# Antibody mutations against a putative adenylate kinase

One helix glutamate, contacted by four heavy-chain residues of the starting antibody, marks this site on a putative adenylate kinase from Methanosarcina mazei. All structures and binding outcomes here are computed, with no measured affinities behind them.

Target: MLIGLTGTPGTGKTSVSKLLEKRRGWKVVYLNDLIKEEHLYSEVDEERDSVIADMELIRERLSGILEEEKGQHAEKAKVNGEEKENITIIESHLAHYITDIVIVLRAYPPELKKRLEKRGYSEEKINENAEAESIDLILAEAFEWCKKVFEVNTTGRTAEETLGDVEKIIDYILAGKENELQEYIPGSLDWIDSVP

Starting antibody Fv: VH: EVQLVQSGAEVKKPGASVKVSCKASGYTFTSYSIHWVRQAPGQGLEWIGWINAGNGNTKYSQKFKGRATLTADTSTSTAYLELSSLRSEDTAVYYCARGTYYKPFDYWGQGTLVTVSS VL: DIVMTQSPDSLAVSLGERATINCKSSQSVLYSSHNKNYLAWYQQKPGQPPKLLIYWASTRESGVPDRFSGSGSGTDFTLTISSLQAEDVAVYYCQQYYSTPTFGQGTKVEIK

A model of the two together, with the target as the first chain:
């Protein structure tokens, strides 16, 4: 089962994904790192010091990773006598382009700005990401194209608290109870009071 | 081959409703969105809304919210636009177009002329 | 809503010459974290639906001739037809999809 963990940079995707790996032992693919390390891009944007991802190369590479994981999962299940769903998490602000099930992390734009400042982003990139978050850019994309979308507000919360929400969502999906996840239905956040 | 085939031209009086169909073929209908765009005579293109054919989620332009209703029937691979409380300024060609996560509007229906006149 | 303004409204170009159409958005449509300008170009011939030419500002749609190219970033974009052919007579629209989709008013291209 492939699940995307997406959101605007600074919403805590990486922190939560590392905690998921540690606590649950699920495979996490850090897609942005994979794209750069394995040259899964068609162009280099010299002006922006970035790359243009190649979705066909990415899908092909992920297919290979999932096949490898399936083999390792089968060996582990045989040794331990376990019967468990094989979970792979795709961590990226691009994850909703390649997964049918996605969890979208959200953050109050002023708080997002503070988080990005601590990470050393330029003023231009900080403002751009805060604007993207305020217009629901990633959520709207996921809502249009993904089959199952869940929304988690990370504002004023620790990575551990956010982890709890993400784990609950995944556990409910595995149990076939995702219809009971009313608190994670997209569109419940209202940013109208986001300006002090 | 991807095709979007729309229903025929309609003539309506002010205050009436119209329902335009868009039948998709040549691809997995439930894996794409369907957008609706109109073009008044001699004018440009105006976006109305989209429907996610896989789950029924919709989004509407603020201008059309409350008057436009988008639906999809997965058993027939057909999307529908219903526009109510018609006015003369609603006279336009109405297009359906396919949307995908990496590019906008790659395939369009042939258009449906809706004429609103008293 | 993001307002898209094209220039010129109409353009007459000799066969084989370059045609240049400008499109300006009222705000930036660049999201550099996706490395994307959310801008598309369409060609519309009389009695036909629009046809996608360019998306992501500069990516040519499959089957579109090499003479069509898109450039620009942020708020200022250009469609270039490097060598105008008779079949290129049409109205051309830019469109942003960064937010609620909006289109430019169109540019009519004719043979001089």
């Amino acid at each position: 089962m492939l699940i995307g963990l997406t959101g605007t940079p600074g919403t805590g995707k990486t922190s939560v994904s590392k905690l998921l790996e540690k606590r649950r032992g699920w495979k996490v693919v850090y897609l942005n790192d994979l794209i750069k390390e394995e040259h899964l891009y068609s162009e280099v944007d010299e002006e922006r010091d970035s790359v243009i991802a190649d979705m066909e190369l990415i899908r092909e590479r992920l297919s290979g990773i999932l096949e490898e994981e399936k083999g390792q999962h089968a060996e582990k299940a045989k040794v331990n006598g376990e019967e468990k769903e094989n979970i792979t998490i795709i961590e990226s602000h691009l994850a909703h382009y390649i997964t049918d099930i996605v969890i979208v992390l959200r953050a109050y734009p002023p708080e997002l700005k503070k988080r990005l400042e601590k990470r050393g982003y330029s003023e231009e990139k900080i403002n751009e990401n805060a604007e993207a978050e305020s217009i629901d850019l990633i959520l709207a994309e996921a809502f249009e194209w993904c089959k199952k979308v869940f929304e988690v507000n990370t504002t004023g919360r620790t990575a551990e608290e956010t982890l709890g929400d993400v784990e609950k969502i995944i556990d409910y999906i595995l149990a076939g109870k995702e219809n009971e996840l009313q608190e994670y239905i997209p569109g419940s956040l209202d940013w109208i009071d986001s300006v002090p | 081959e991807v095709q979007l085939v729309q229903s025929g031209a309609e003539v309506k009086k002010p205050g009436a409703s119209v329902k335009v169909s868009c039948k998709a073929s040549g691809y997995t209908f439930t894996s794409y969105s369907i957008h609706w765009v109109r073009q008044a005579p001699g004018q440009g293109l105006e976006w109305i809304g989209w429907i996610n054919a896989g789950n029924g989620n919709t989004k509407y332009s603020q201008k059309f919210k409350g008057r436009a209703t988008l639906t999809a029937d997965t058993s027939t691979s057909t999307a529908y636009l219903e526009l109510s409380s018609l006015r003369s300024e609603d006279t336009a060609v109405y297009y359906c177009a396919r949307g995908t996560y990496y590019k906008p509007f790659d395939y369009w229906g042939q258009g449906t002329l809706v004429t609103v006149s008293s | 809503d993001i307002v898209m303004t094209q220039s010129p409204d109409s353009l007459a170009v000799s066969l084989g010459e370059r045609a240049t159409i400008n499109c300006k958005s009222s705000q930036s449509v660049l999201y550099s974290s996706h490395n994307k300008n959310y801008l598309a170009w369409y060609q519309q011939k009389p009695g036909q639906p629009p046809k996608l030419l360019i998306y992501w500002a500069s990516t040519r749609e499959s089957g579109v001739p090499d003479r069509f190219s898109g450039s620009g970033s942020g708020t200022d974009f250009t469609l270039t037809i490097s060598s105008l052919q008779a079949e290129d007579v049409a109205v051309y629209y830019c469109q942003q999809y960064y937010s609620t989709p909006t289109f430019g008013q169109g540019t009519k291209v004719e043979i001089k």

That glutamate is E144. Antibody residues are marked heavy or light, and unmarked residues belong to the target. Numbering is sequential along each chain.

## Variant 1

What happens with heavy N to V at position 57, plus light H to L at position 34 and Y to I at position 98?

Prediction: Computed binding goes down sharply, and no reliable pose emerges. Previously, light H34 hydrogen-bonds to Y97 and the H93 backbone, light Y98 rests against I135 and L137, and heavy N57 meets F143. Losing polar and aromatic side chains may hurt, but their effects cannot be separated.

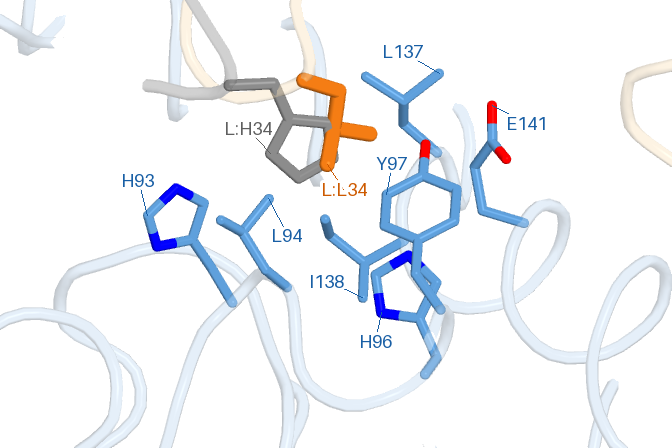
Light H to L at position 34 near H93 and Y97, with the old side chain gray, the new orange and the target blue. These views use one predicted model apiece and draw its polar contacts as dashes; the text goes by what most predictions agree on, which may be fewer bonds.

## Variant 2

What about heavy S to A at position 33, with light H to R at position 34 and K to S at position 36?

Prediction: This is expected to be a weaker binder. Light R34 keeps the histidine's contacts and adds a salt bridge to E141, while light S36 gives up only a glancing touch on I52. Heavy A33, lacking a hydroxyl, loses the hydrogen bond to E144, which may outweigh the gain.

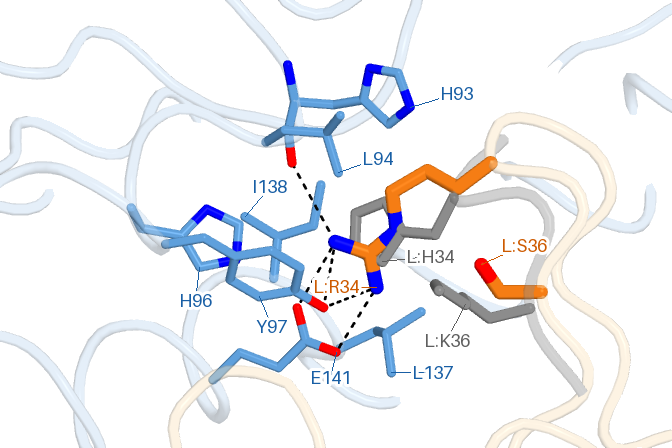
The mutations at light positions 34 and 36, with H93, Y97 and E141.

## Variant 3

How does heavy Q to E at position 62 combine with heavy G to H at position 99 and T to G at position 100?

Prediction: The variant is far inferior by the score, and its placement is uncertain. Of the original residues, only heavy T100 even grazes the target, at W145, so the contacts do not explain the drop.

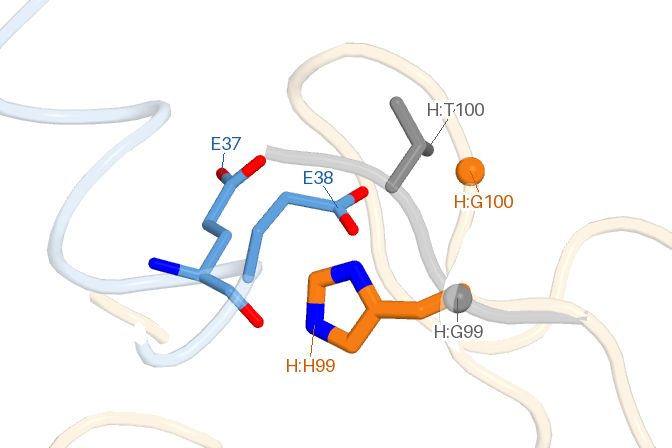
The mutations at heavy positions 99 and 100, old binder overlaid on the new pose, with E37 and E38.

## Variant 4

What if heavy S to A at position 33 accompanies light H to Y at position 34 and N to D at position 35?

Prediction: Predicted binding is much weaker, with no dependable pose. All three original residues make hydrogen bonds, light N35 to S50 and the V51 backbone. Disturbing them together may be too costly.

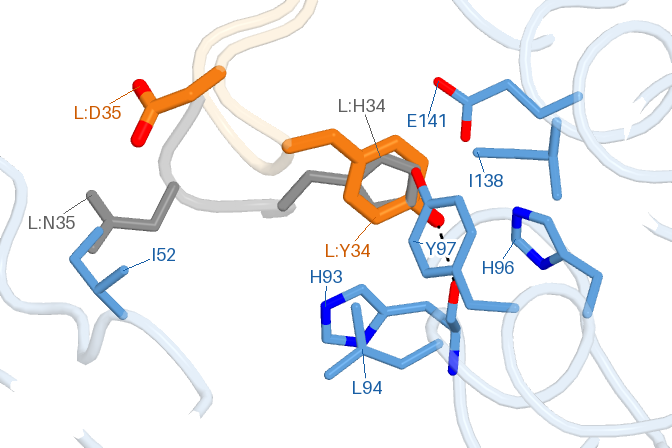
The mutations at light positions 34 and 35, with I52, H93 and Y97.

## Variant 5

What follows from heavy S to D at position 31 and N to Y at position 57, plus light P to R at position 101?

Prediction: Computed binding goes up, and this becomes the working design. Two previously idle positions form salt bridges: heavy D31 with K147, and light R101 with E144. Heavy Y57 lies against F143, as the asparagine does. Pairing opposite charges is the likely benefit, though no mutation is tested alone.

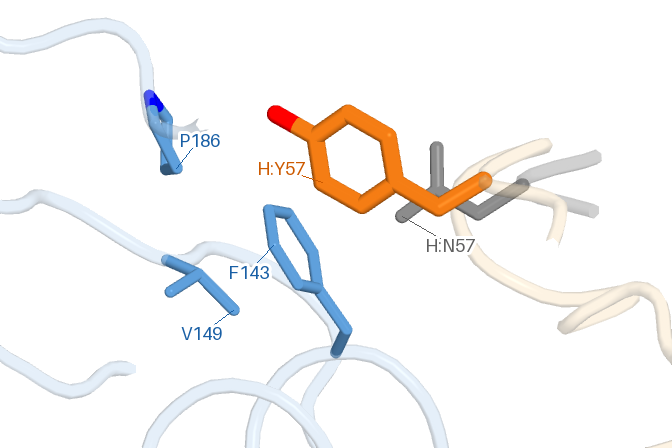
Heavy N to Y at position 57, with F143, V149 and P186.

## Variant 6

What comes of heavy H to W at position 35, N to E at position 52 and Y to M at position 101, plus light L to E at position 30?

Prediction: These are predicted to weaken binding greatly, leaving the pose unresolved. In the working design, heavy H35 and N52 both hydrogen-bond to E144, where tryptophan could crowd and glutamate repel. Methionine also lacks the hydroxyl that heavy Y101 offers R59.

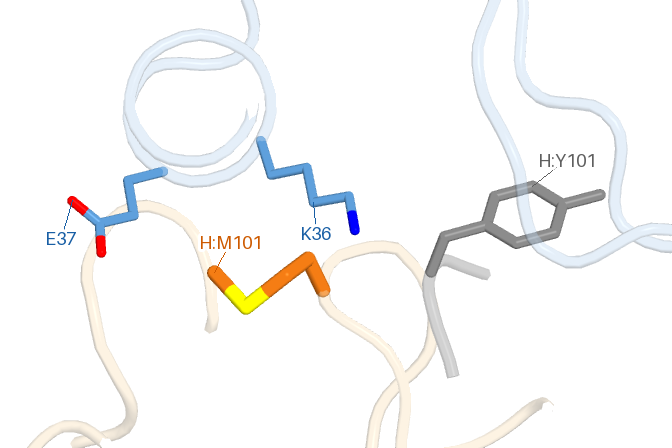
Heavy Y to M at position 101, old binder overlaid on the new pose, with K36 and E37.

## Variant 7

What if the heavy chain takes Y to N at position 57, T to S at position 100, K to R at position 103 and F to L at position 105?

Prediction: This is superior by the score, and all four mutations carry forward. The restored heavy N57 hydrogen-bonds to the F143 backbone, while heavy N55 trades that backbone for K147's. Heavy S100 still only brushes W145, and heavy R103 and L105 make no lasting contact, so any contribution from them is probably indirect.

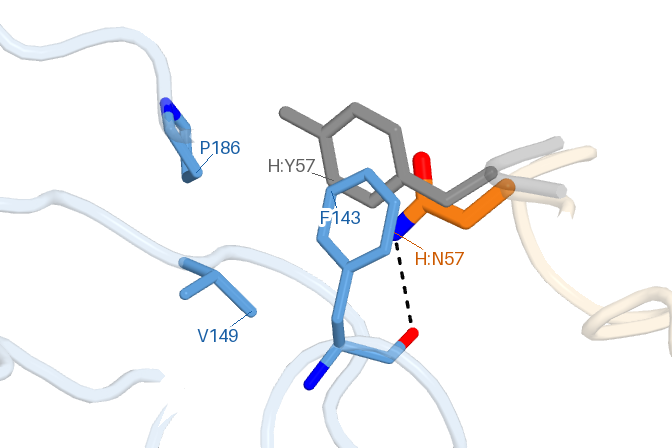
Heavy Y to N at position 57, with F143, V149 and P186.

## Variant 8

How do heavy S to G at position 100 and light N to K at position 35 fare?

Prediction: The expected result is a much weaker binder, without a trustworthy pose. Light N35 sits against D45 and I52, where a longer lysine might not fit, and glycine might loosen the heavy CDR3 loop. Either could be responsible.

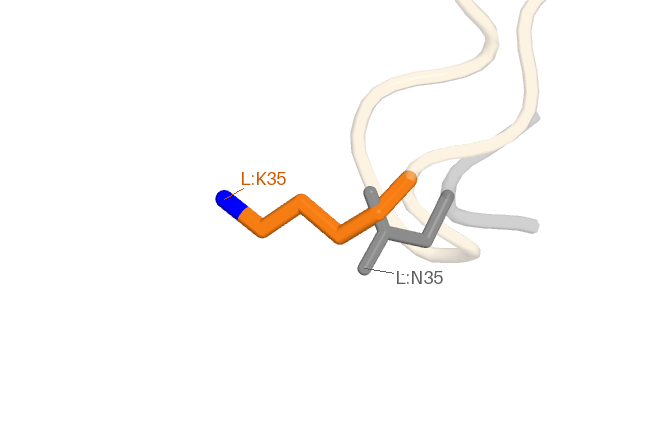
Light N to K at position 35, old binder overlaid on the new pose.

## Variant 9

What about heavy G to H at position 99, S to G at position 100 and R to T at position 103?

Prediction: Computed binding is about level, so the working design stays. Heavy H99 now leans on W145, and heavy S33 and Y102 gain hydrogen bonds, without evident benefit. Variant 3 has the same residues at heavy 99 and 100, so their effect seems to depend on context.

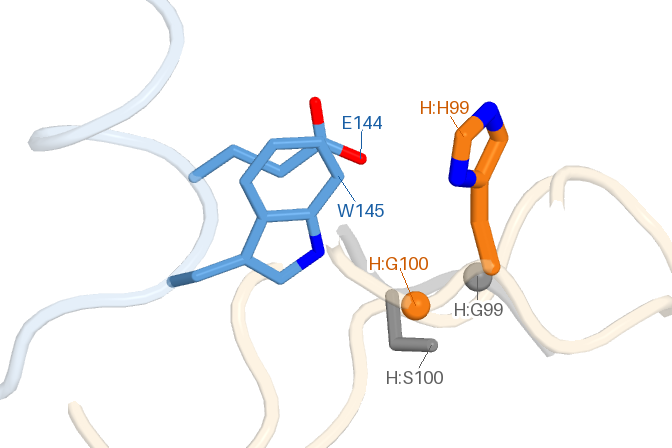
The mutations at heavy positions 99 and 100, with E144 and W145.

## Variant 10

What happens with heavy K to Q at position 65, Y to R at position 101 and R to T at position 103?

Prediction: Predicted binding is stronger, and all three join the working design. Like the tyrosine, heavy R101 lies against Y97 and W145. It adds a salt bridge to D100 and hydrogen bonds to the backbones of H96, Y97, T99 and W145. Arginine's several donors suit backbone carbonyls, a plausible source of the gain, although the two noncontacting mutations may contribute.

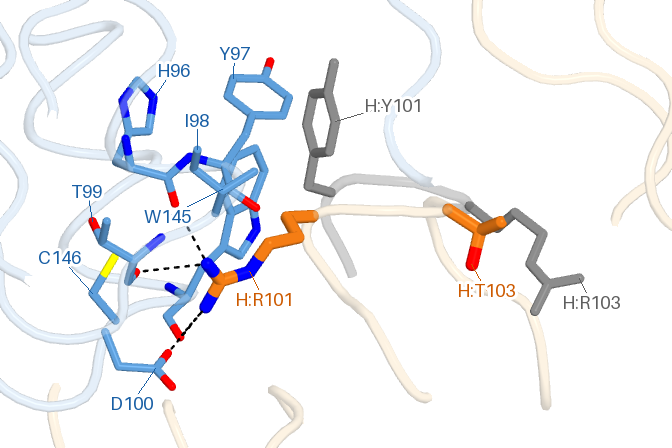
The mutations at heavy positions 101 and 103, with Y97, D100 and W145.

## Variant 11

What does heavy W to N at position 50 do alone?

Prediction: Computed binding hardly moves, and the mutation is not kept. The smaller residue loses F143 but still meets E144, suggesting that the large ring is dispensable.

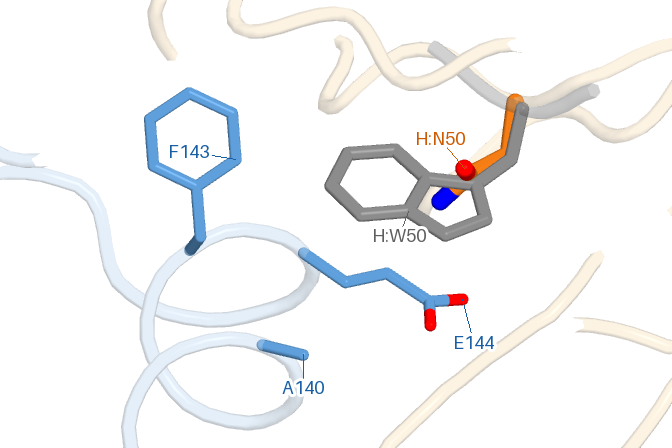
Heavy W to N at position 50, with A140, F143 and E144.

## Variant 12

What follows from heavy Q to K at position 65, G to H at position 99 and S to G at position 100?

Prediction: The variant is roughly equal by the score, and the working design stands. As in variant 9, heavy H99 and S33 engage W145, but extra contacts there bring no net gain.

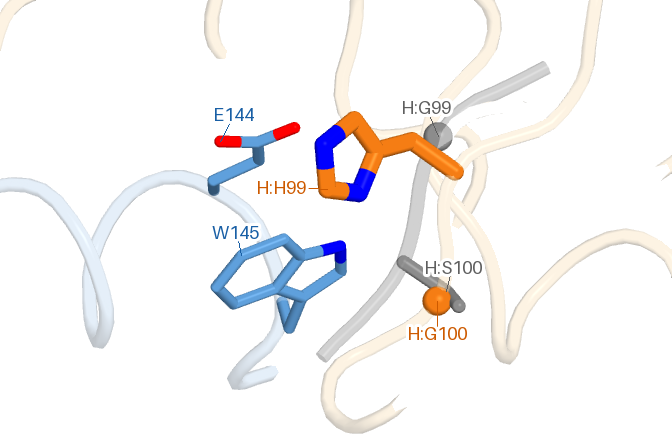
The mutations at heavy positions 99 and 100, beside E144 and W145.

## Variant 13

And heavy Q to K at position 65, G to R at position 99 and S to G at position 100?

Prediction: Predicted binding is slightly weaker, so none is kept. Heavy R99, the only difference from variant 12, forms a salt bridge with E144, which the glycine only skims. E144 already pairs with light R101, so a second arginine may crowd it.

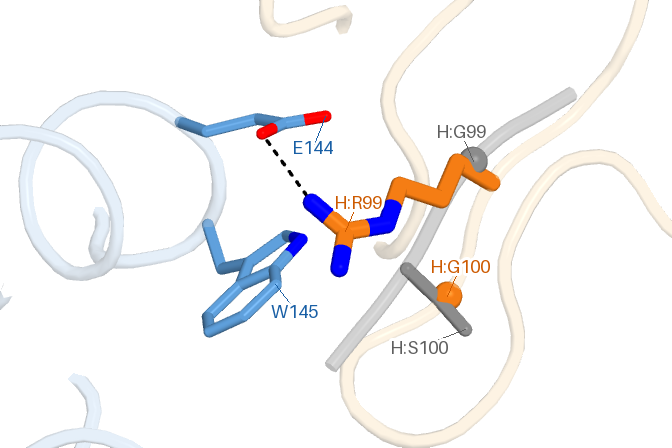
Heavy G to R at position 99 and S to G at position 100, with E144 and W145.

## Variant 14

What does heavy S to H at position 100 do alone?

Prediction: Computed binding goes down steeply, and the pose becomes unreliable. The serine scarcely reaches W145, so lost contact explains little. Histidine may be too bulky for this point in the loop.

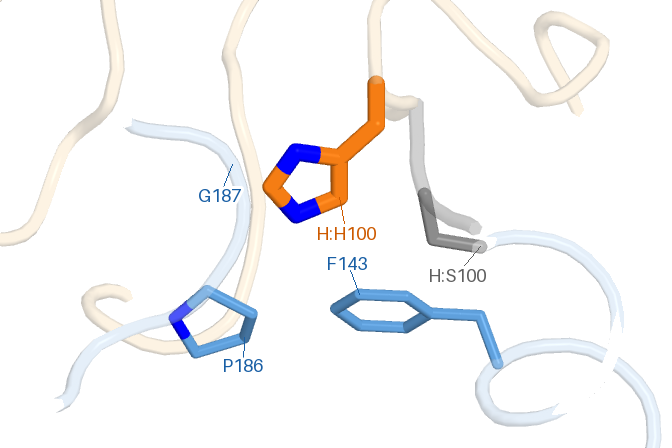
Heavy S to H at position 100, old binder overlaid on the new pose, with F143, P186 and G187.

## Which design comes out ahead?

Variant 10 is the overall best, far superior to the start by the score and with a confidently modelled interface. Its new residues are heavy D31, Q65, S100, R101, T103 and L105, and light R101.

Final sequence: VH: EVQLVQSGAEVKKPGASVKVSCKASGYTFTDYSIHWVRQAPGQGLEWIGWINAGNGNTKYSQKFQGRATLTADTSTSTAYLELSSLRSEDTAVYYCARGSRYTPLDYWGQGTLVTVSS VL: DIVMTQSPDSLAVSLGERATINCKSSQSVLYSSHNKNYLAWYQQKPGQPPKLLIYWASTRESGVPDRFSGSGSGTDFTLTISSLQAEDVAVYYCQQYYSTRTFGQGTKVEIK

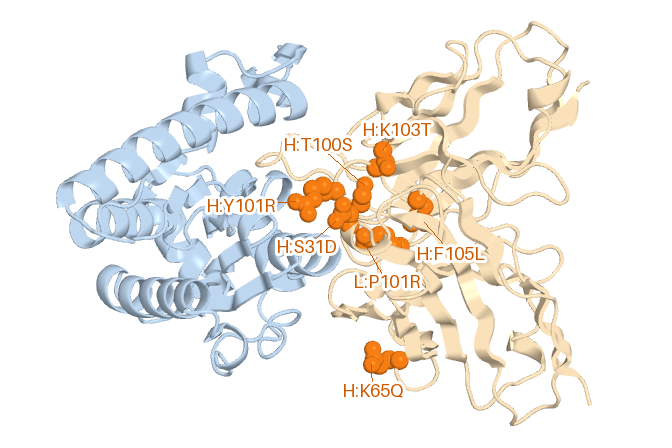
The final complex, target pale blue and antibody pale orange, with mutated side chains as orange spheres.

## What does this target want from a binder?

The predictions favor surrounding E144 with hydrogen-bonding side chains at heavy 33, 35 and 52 and one arginine at light 101. They also favor aspartate at heavy 31 opposite K147, asparagines at heavy 55 and 57 along the target backbone, and arginine at heavy 101 reaching D100. Light Y31, Y38 and Y98 supply aromatic cover for L137, while light H34 bonds to the H93 backbone.

The clearest thing to avoid is histidine at heavy 100, where a small residue seems preferable. Replacing the polar residues at heavy 33, 35 and 52 or light 34 and 35 also looks risky, though that evidence comes only from combined mutations.